User: The target is a DUF4442 domain-containing protein: MPTDTNPLTATVARLSAPGADPTDLEQLRSVVDSMVPFNSFVGVRITELTPEYAVAQLPVRPELMNHFGTIHAGAMFLTAEVAGAGAFSGAMAPRIAHVERFVLRESREAFLKPPSGGIRARATVDTQTVAAVLARRATERFELKGTALMHDDAGVLVARMDLDYVAWVTAG

The starting nanobody, numbered sequentially along its chain, is: QLQLVESGGGLVQAGGSMRLSCAASRNIANLIVGWHRQAPGKQRELVAKILVGIIDYADSVKGRFTISRDNTKNTVYLQMNSLKVEDTAVYYCAARGLFNSLKYWGQGTQVTVSS

Modelled complex:
Amino acid sequence: MPTDTNPLTATVARLSAPGADPTDLEQLRSVVDSMVPFNSFVGVRITELTPEYAVAQLPVRPELMNHFGTIHAGAMFLTAEVAGAGAFSGAMAPRIAHVERFVLRESREAFLKPPSGGIRARATVDTQTVAAVLARRATERFELKGTALMHDDAGVLVARMDLDYVAWVTAG
Amino acid sequence: QLQLVESGGGLVQAGGSMRLSCAASRNIANLIVGWHRQAPGKQRELVAKILVGIIDYADSVKGRFTISRDNTKNTVYLQMNSLKVEDTAVYYCAARGLFNSLKYWGQGTQVTVSS
């Protein structure tokens, strides 16, 4: 009568794995938030990191404006990209120490409206792909899609970015 | 520049216990730190990793070995219990940044398990 009783099934591993403690996720948020000097220079911060999504915040600073006085498109790109890296890290938390490389292969951003104030980017990644990777525990290269939605301080959706990642993980 | 120094190895009887230490020259709280081992004639293999509180072990040591860290001392430990002759190896500490494949290695410490 053996069934698949592996305690590391994709759903259990993703939700119940030793890395899922809220304290561990807050520590991971802090590491990812502080690891890239360019993000700190620009002032982008990861404010939330969960297994389901991450949020990055871009402040209002004169140095981040374009010549029209709105947030420079490059700063919006960075904010979405940072949120995406956070979302990847949160979703992959049970195996994050096994990720050897993670790159944004391609992205496409739609600028929908000029922003008012700062930018909040909320990103997610494809949870079915991540669940399968977590369950396999194999050495592999995989592709992963993500999406970031960007709202200004007035709550208006001002941009959207699609993210195509490639990652390499080792067994374990 | 990060320097890692392992200590605590030596000779131990099968069934015994031993604790290895990896002392770092700088703060390592945000790094992935791991223990690897290399038995004579074998390839170096991962034993355990820790990133903050996220821990993973090789299947061959689960339930017998425990990795931990003390960030106030910039030190990572490997508690090895129920040691087997097959655990005989040089044990190396390694550290790297998140998503960064460049690793810093210690010089290793010998663990010999006698029957």

Advisor: All structures and outcomes here are computed predictions, with no binding measurements behind them.

User: What does Val52Lys do in the binder's CDR2?

Advisor: Val52 rests against the target's Gln27. With lysine there, the mutant is expected to be a weaker binder, so the starting design remains the reference. Lys52 touches target Gln27 and Val31, and the binder shifts, its Asn30 hydrogen bonding to target Ser34 and its Ile54 meeting target Asp24. A long, charged side chain may fit against this helix less well than compact valine.

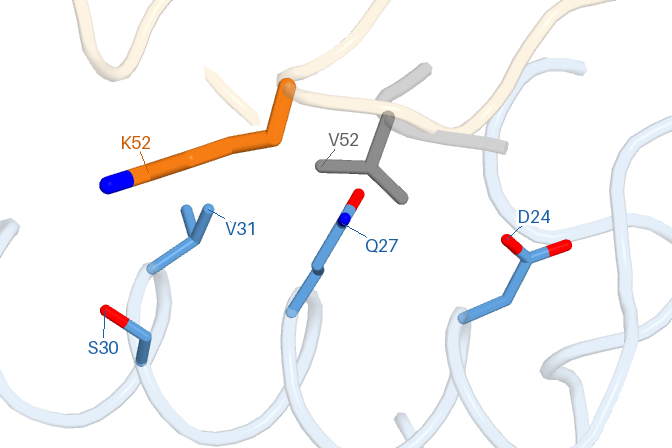
Val52Lys is shown near Asp24, Gln27, Ser30 and Val31 of the target, with the old side chain gray, the new one orange and target residues blue. Only one of the repeated predictions is pictured each time, with dashes for its possible hydrogen bonds; the text goes by what most predictions agree on, which may be fewer bonds.

User: What about Ser101Pro in CDR3?

Advisor: Ser101 only grazes the target's Glu100. The modelled interface improves greatly with proline, and this mutant becomes the reference. Pro101 packs against Glu100, and binder Ile54 gains contact with target Asp24. The ring probably supplies a packing surface while stiffening the loop beside the target's strand.

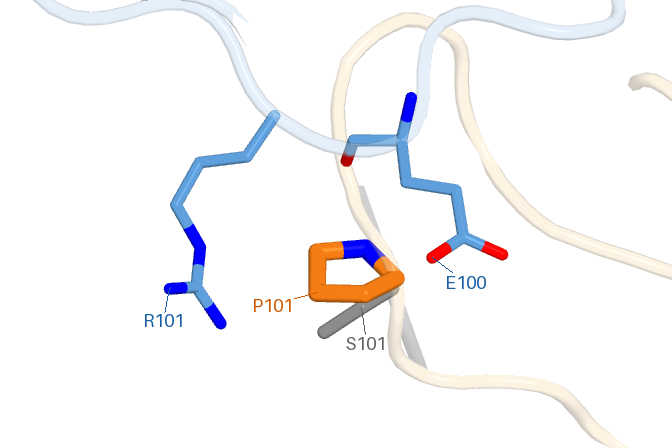
Ser101Pro is shown beside target Glu100 and Arg101.

User: How does Gly53Ala in CDR2 fare?

Advisor: The backbone of Gly53 hydrogen bonds to target Gln27. Alanine is predicted to diminish binding and is not kept. That bond survives and binder Lys49 gains contact with target His98, but binder Ile54 loses contact with target Gly19. Even a methyl group may disturb a loop shape that glycine adopts easily.

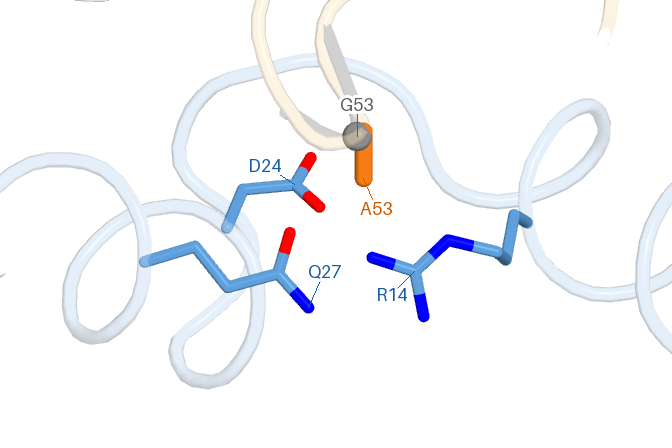
Gly53Ala is shown near target Arg14, Asp24 and Gln27, with the old binder laid onto the new pose.

User: And Val52Thr?

Advisor: In the reference, Val52 still lies against target Gln27. The modelled interface deteriorates with threonine, so valine stays. Thr52 touches the same residue, and the contacts do not explain the difference. Since threonine is similar in shape but carries a hydroxyl, the position may prefer a nonpolar side chain.

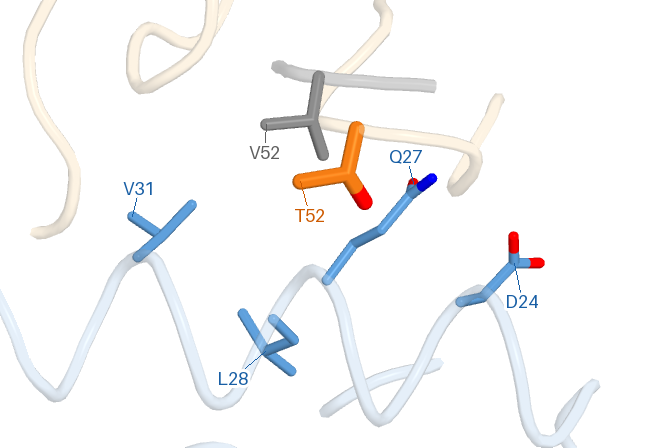
Val52Thr is shown with target Asp24, Gln27, Leu28 and Val31.

User: What happens with Ile32Val in CDR1?

Advisor: Ile32 sits against target Ala97. The valine mutant is expected to be a stronger binder and becomes the reference, carrying Pro101 with it. Val32 keeps the Ala97 contact. Elsewhere, binder Ile54 reaches target Ile96 as binder Leu98 leaves it, and binder Lys103 forms a salt bridge with target Glu100. Trimming a carbon may let the surrounding loops settle more comfortably.

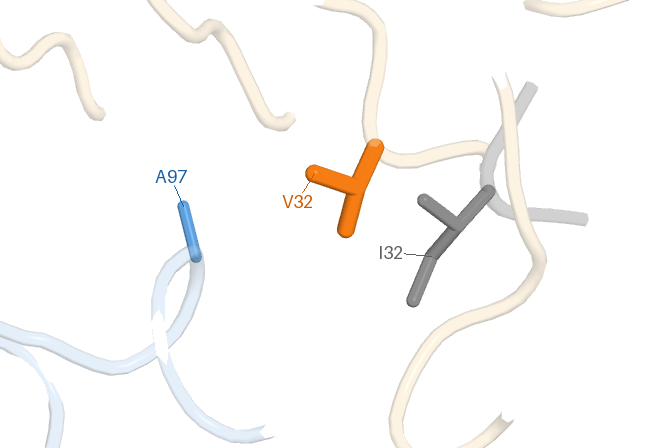
Ile32Val is shown next to target Ala97.

User: What does Asn100Tyr do in CDR3?

Advisor: Binder Asn100 pairs with target Glu100 through a hydrogen bond between their backbones. The substitution is predicted to diminish binding, leaving the reference as it is. Tyr100 makes the same bond, so the contacts offer no explanation, though the bulky ring might suit the loop less well.

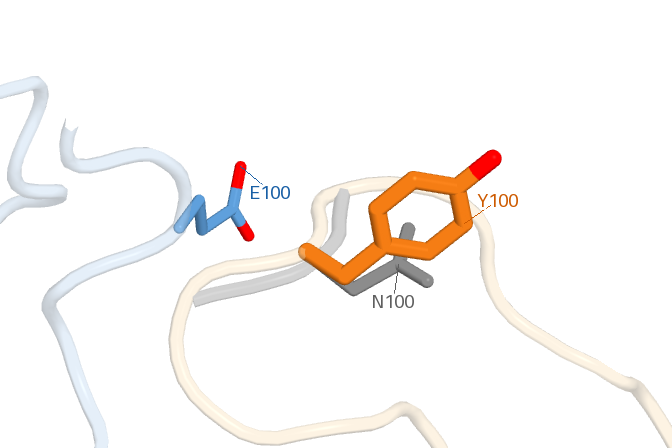
Asn100Tyr is shown beside target Glu100.

User: How about Arg96Val, also in CDR3?

Advisor: Arg96 hydrogen bonds to the backbone of target Ala97 and Val99 and leans on Glu100. With valine, the modelled interface deteriorates sharply, and arginine is retained. The mutant cannot be placed on the target with confidence. Valine has neither the reach nor the side-chain hydrogen bond donors of arginine, so it probably removes an anchor.

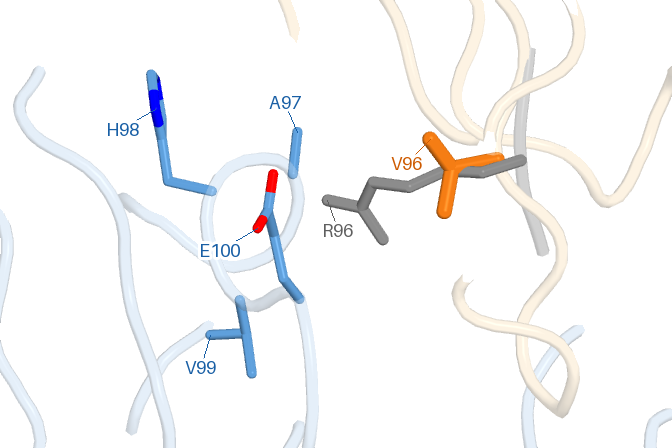
Arg96Val is laid onto the earlier design's pose, near target Ala97, His98, Val99 and Glu100.

User: What is the effect of Ile54Lys in CDR2?

Advisor: Ile54 contacts target Asp24 and Ile96. This mutant is expected to be a much weaker binder and is set aside. Lys54 instead hydrogen bonds to the backbone of target Gly19. Binder Leu51 gains contact with target Ala97, and binder Leu98 with target Ile96, but the binder loses Gly53's bond to Gln27 and Lys103's salt bridge to Glu100. The new polar contact seems a poor trade for isoleucine's nonpolar packing.

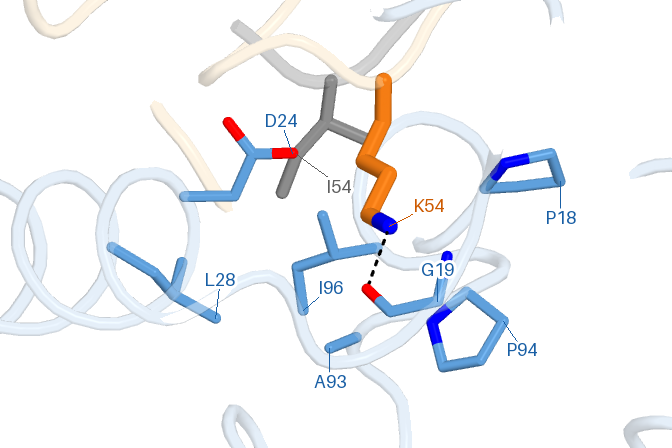
Ile54Lys is shown among target residues including Gly19, Asp24, Leu28 and Ile96.

User: And Gly53Leu?

Advisor: Gly53 holds target Gln27 through a backbone hydrogen bond. Leucine is predicted to diminish binding greatly, so glycine stays. Leu53 presses against Gln27, but the bond is gone. As with alanine, adding a side chain may distort the loop, here more severely.

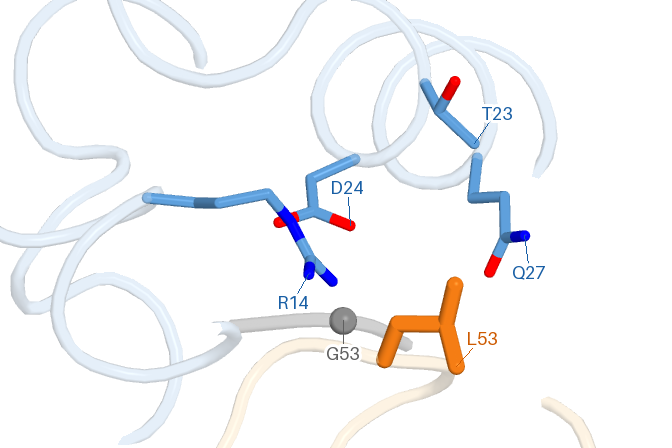
Gly53Leu is shown with target Arg14, Thr23, Asp24 and Gln27.

User: What comes of Leu51Val in CDR2?

Advisor: Leu51 lies against target Ile96. Predicted binding is about the same with valine, and the reference keeps leucine. Val51 touches the neighbouring target residue Ala97 instead, so one nonpolar contact plausibly makes up for the other.

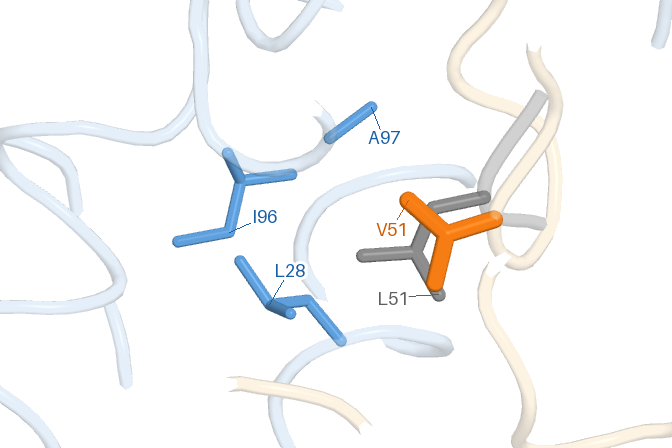
Leu51Val is shown near target Leu28, Ile96 and Ala97.

User: What does Gly53Pro do?

Advisor: The glycine's contact is again its backbone bond to target Gln27. The modelled interface deteriorates markedly, and the substitution is dropped. Pro53 touches target Thr11, Asp24 and Gln27 without making that bond. Binder Lys49 gains a hydrogen bond to target His98, while binder Val32 and Ile54 come away from target Ala97 and Asp24, respectively. Proline lacks a backbone NH and restricts backbone angles, either of which could matter here.

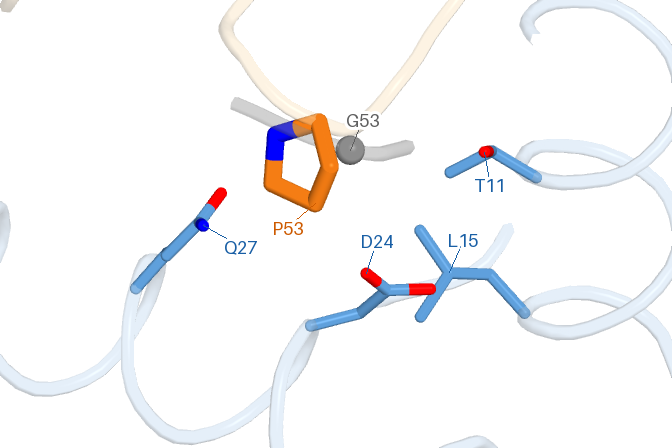
Gly53Pro is shown with target Thr11, Leu15, Asp24 and Gln27.

User: How does Ala29Ser in CDR1 compare?

Advisor: Ala29 has no consistent contact with the target. The modelled interface is about as good with serine, so the reference stands. Ser29 makes no steady contact either, which probably explains the tolerance. A salt bridge appears between binder Asp56 and target Arg137, with no evident benefit.

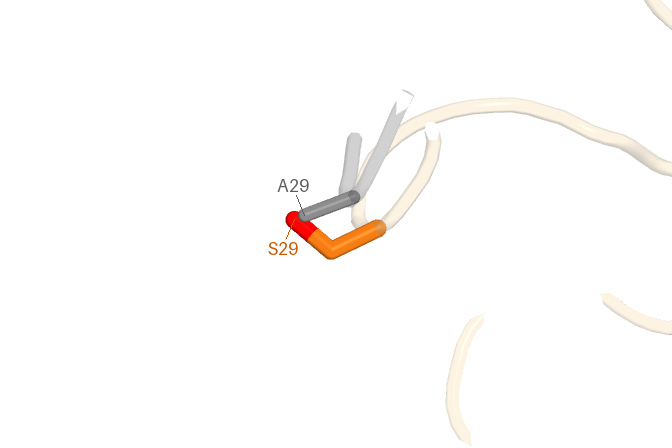
Ala29Ser is shown with no target residue close enough to be drawn.

User: What about Arg96Gly?

Advisor: Arg96 bonds to the target backbone at Ala97 and Val99 and rests on Glu100. The glycine mutant is expected to be a far weaker binder and is not carried forward. As with valine, no reliable bound arrangement emerges, which suggests that the common cause is losing arginine's interactions.

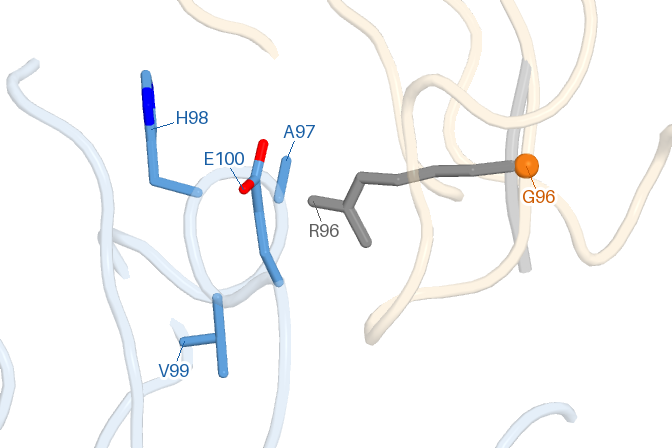
Arg96Gly is laid onto the earlier design's pose, beside target Ala97, His98, Val99 and Glu100.

User: What happens with Asp56Ser in CDR2?

Advisor: Asp56 hydrogen bonds to target His98 and packs against it. Serine is predicted to boost binding, and joins Val32 and Pro101 in the reference. Ser56 preserves those interactions, and binder Leu98 regains contact with target Ile96. A small neutral hydroxyl may satisfy the histidine without the cost of stripping water from a carboxylate.

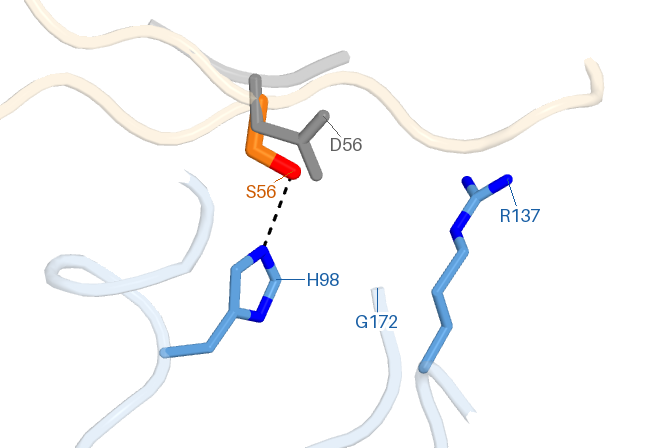
Asp56Ser is shown with target His98, Arg137 and Gly172.

User: And Leu51Gln?

Advisor: Leu51 makes a nonpolar contact with target Ile96. The modelled interface deteriorates severely with glutamine, so leucine remains. The mutant has no dependable placement from which to read contacts. Given that valine is tolerated, the likely problem is putting a polar amide against the target's hydrophobic Ile96 and Ala97.

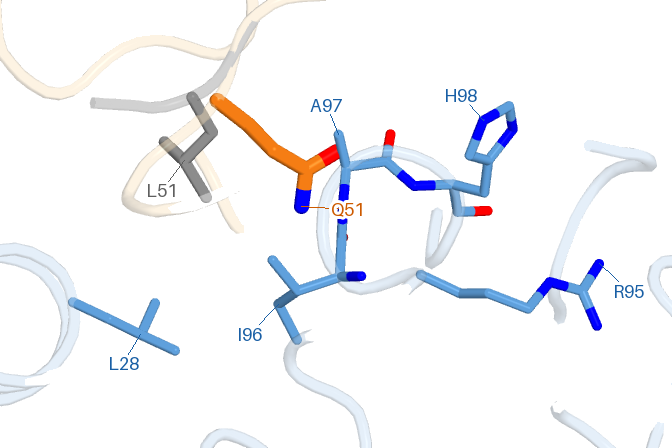
Leu51Gln is laid onto the earlier design's pose, near target residues including Leu28, Ile96 and Ala97.

User: How does Gly53Tyr fare?

Advisor: Gly53 still bonds to target Gln27 through its backbone. A much weaker binder is expected with tyrosine, and the reference is unchanged. Tyr53 lies against Gln27 without the bond, and binder Leu51 and Leu98 both lose touch with target Ile96. Alongside alanine, leucine and proline, this suggests that the loop depends on glycine's small size or backbone freedom.

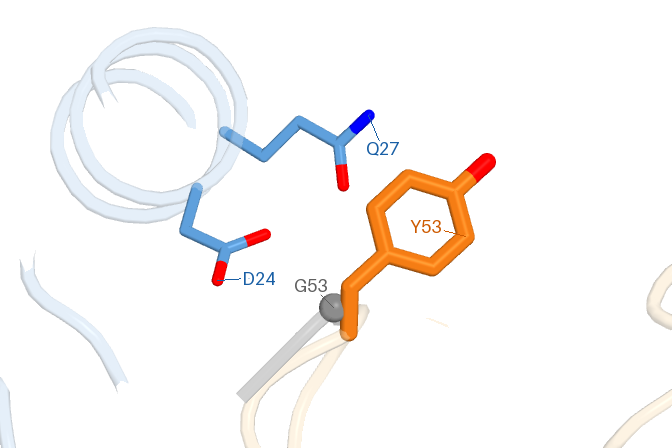
Gly53Tyr is shown beside target Asp24 and Gln27.

User: What does Pro101Gly do in CDR3?

Advisor: Pro101 sits against target Glu100. Glycine is predicted to diminish binding substantially, so proline stays. Gly101 hardly reaches Glu100, although binder Lys49 and Arg96 gain salt bridges to it. These apparently cannot replace the ring's packing and rigidity, which serine also lacks.

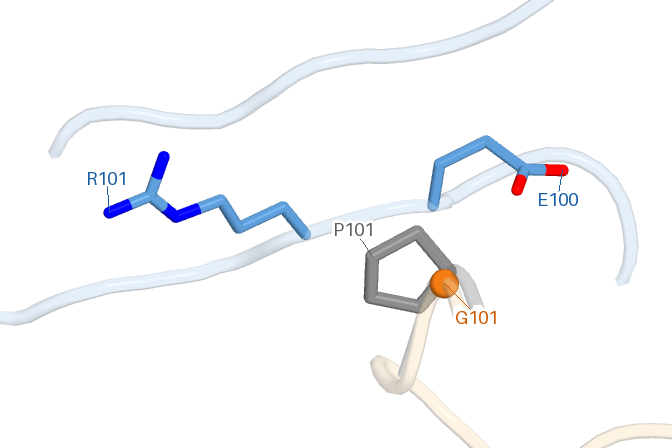
Pro101Gly is shown with target Glu100 and Arg101.

User: What about Val32Leu in CDR1?

Advisor: Val32 touches target Ala97. With leucine the modelled interface deteriorates greatly, and valine is kept. Leu32 still meets Ala97, but the binder moves, its Asn30 bonding to target Ser34 and its Ile55 reaching target Val12. Binder Leu51 leaves target Ile96, binder Ile54 leaves target Asp24, and binder Arg96 loses its bond to the Ala97 backbone. Since isoleucine also trails valine, space here is probably tight, and leucine's shape may push the binder out of position.

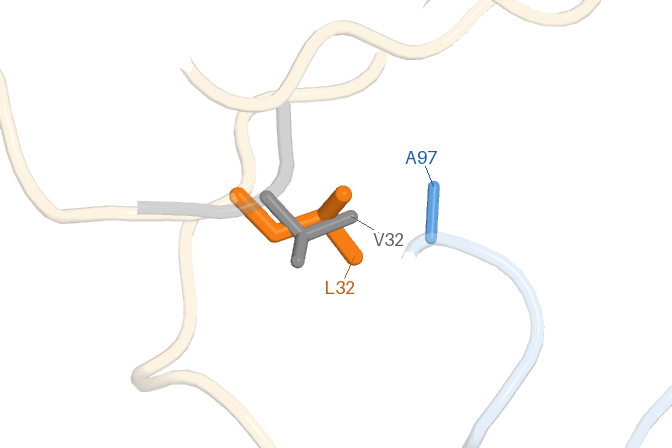
Val32Leu is shown next to target Ala97.

User: Which design comes out best overall?

Advisor: The design combining Ile32Val, Asp56Ser and Ser101Pro is expected to be a much stronger binder than the starting nanobody, and its interface is predicted with confidence. Its sequence is: QLQLVESGGGLVQAGGSMRLSCAASRNIANLVVGWHRQAPGKQRELVAKILVGIISYADSVKGRFTISRDNTKNTVYLQMNSLKVEDTAVYYCAARGLFNPLKYWGQGTQVTVSS

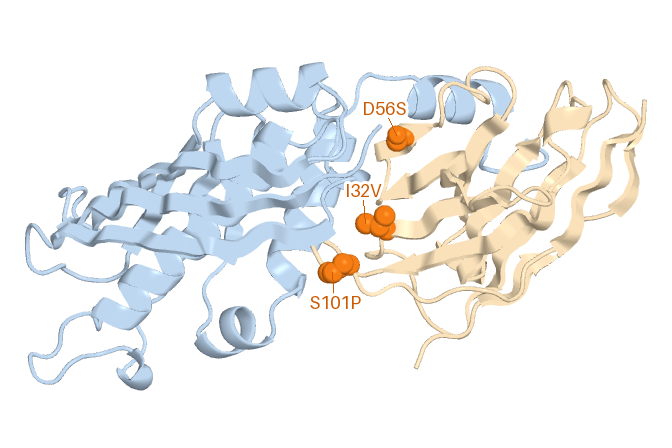
The whole final complex is shown with the target pale blue, the binder pale orange and the side chains from Ile32Val, Asp56Ser and Ser101Pro as orange spheres.

User: What does this target want from a binder?

Advisor: The predictions favor a binder that grips the target from Ile96 to Glu100 with hydrogen bonds to its backbone and close nonpolar packing. In CDR3, that means arginine at 96 to reach the backbone of target Ala97 and Val99, asparagine rather than tyrosine at 100, and proline at 101 against target Glu100, which also forms a salt bridge with binder Lys103. Binder Leu98 and Phe99 cover target Met35 and Ile96, with Phe99 extending to target Phe88, Val99 and Phe102, though no substitution tests either position.

In CDR1 and CDR2, the predictions favor compact valine at 32 against target Ala97, leucine or valine at 51, and isoleucine at 54 against target Asp24 and Ile96. Valine at 52 and glycine at 53 suit target Gln27, and small, neutral serine at 56 suits target His98.

They disfavor removing the binder's Arg96, adding a side chain at 53, enlarging 32, loosening the loop at 101, or putting polar or charged groups at 51, 52 or 54. Extra contacts alone are a poor guide, since several mutants gain hydrogen bonds or salt bridges and are still predicted to bind more weakly.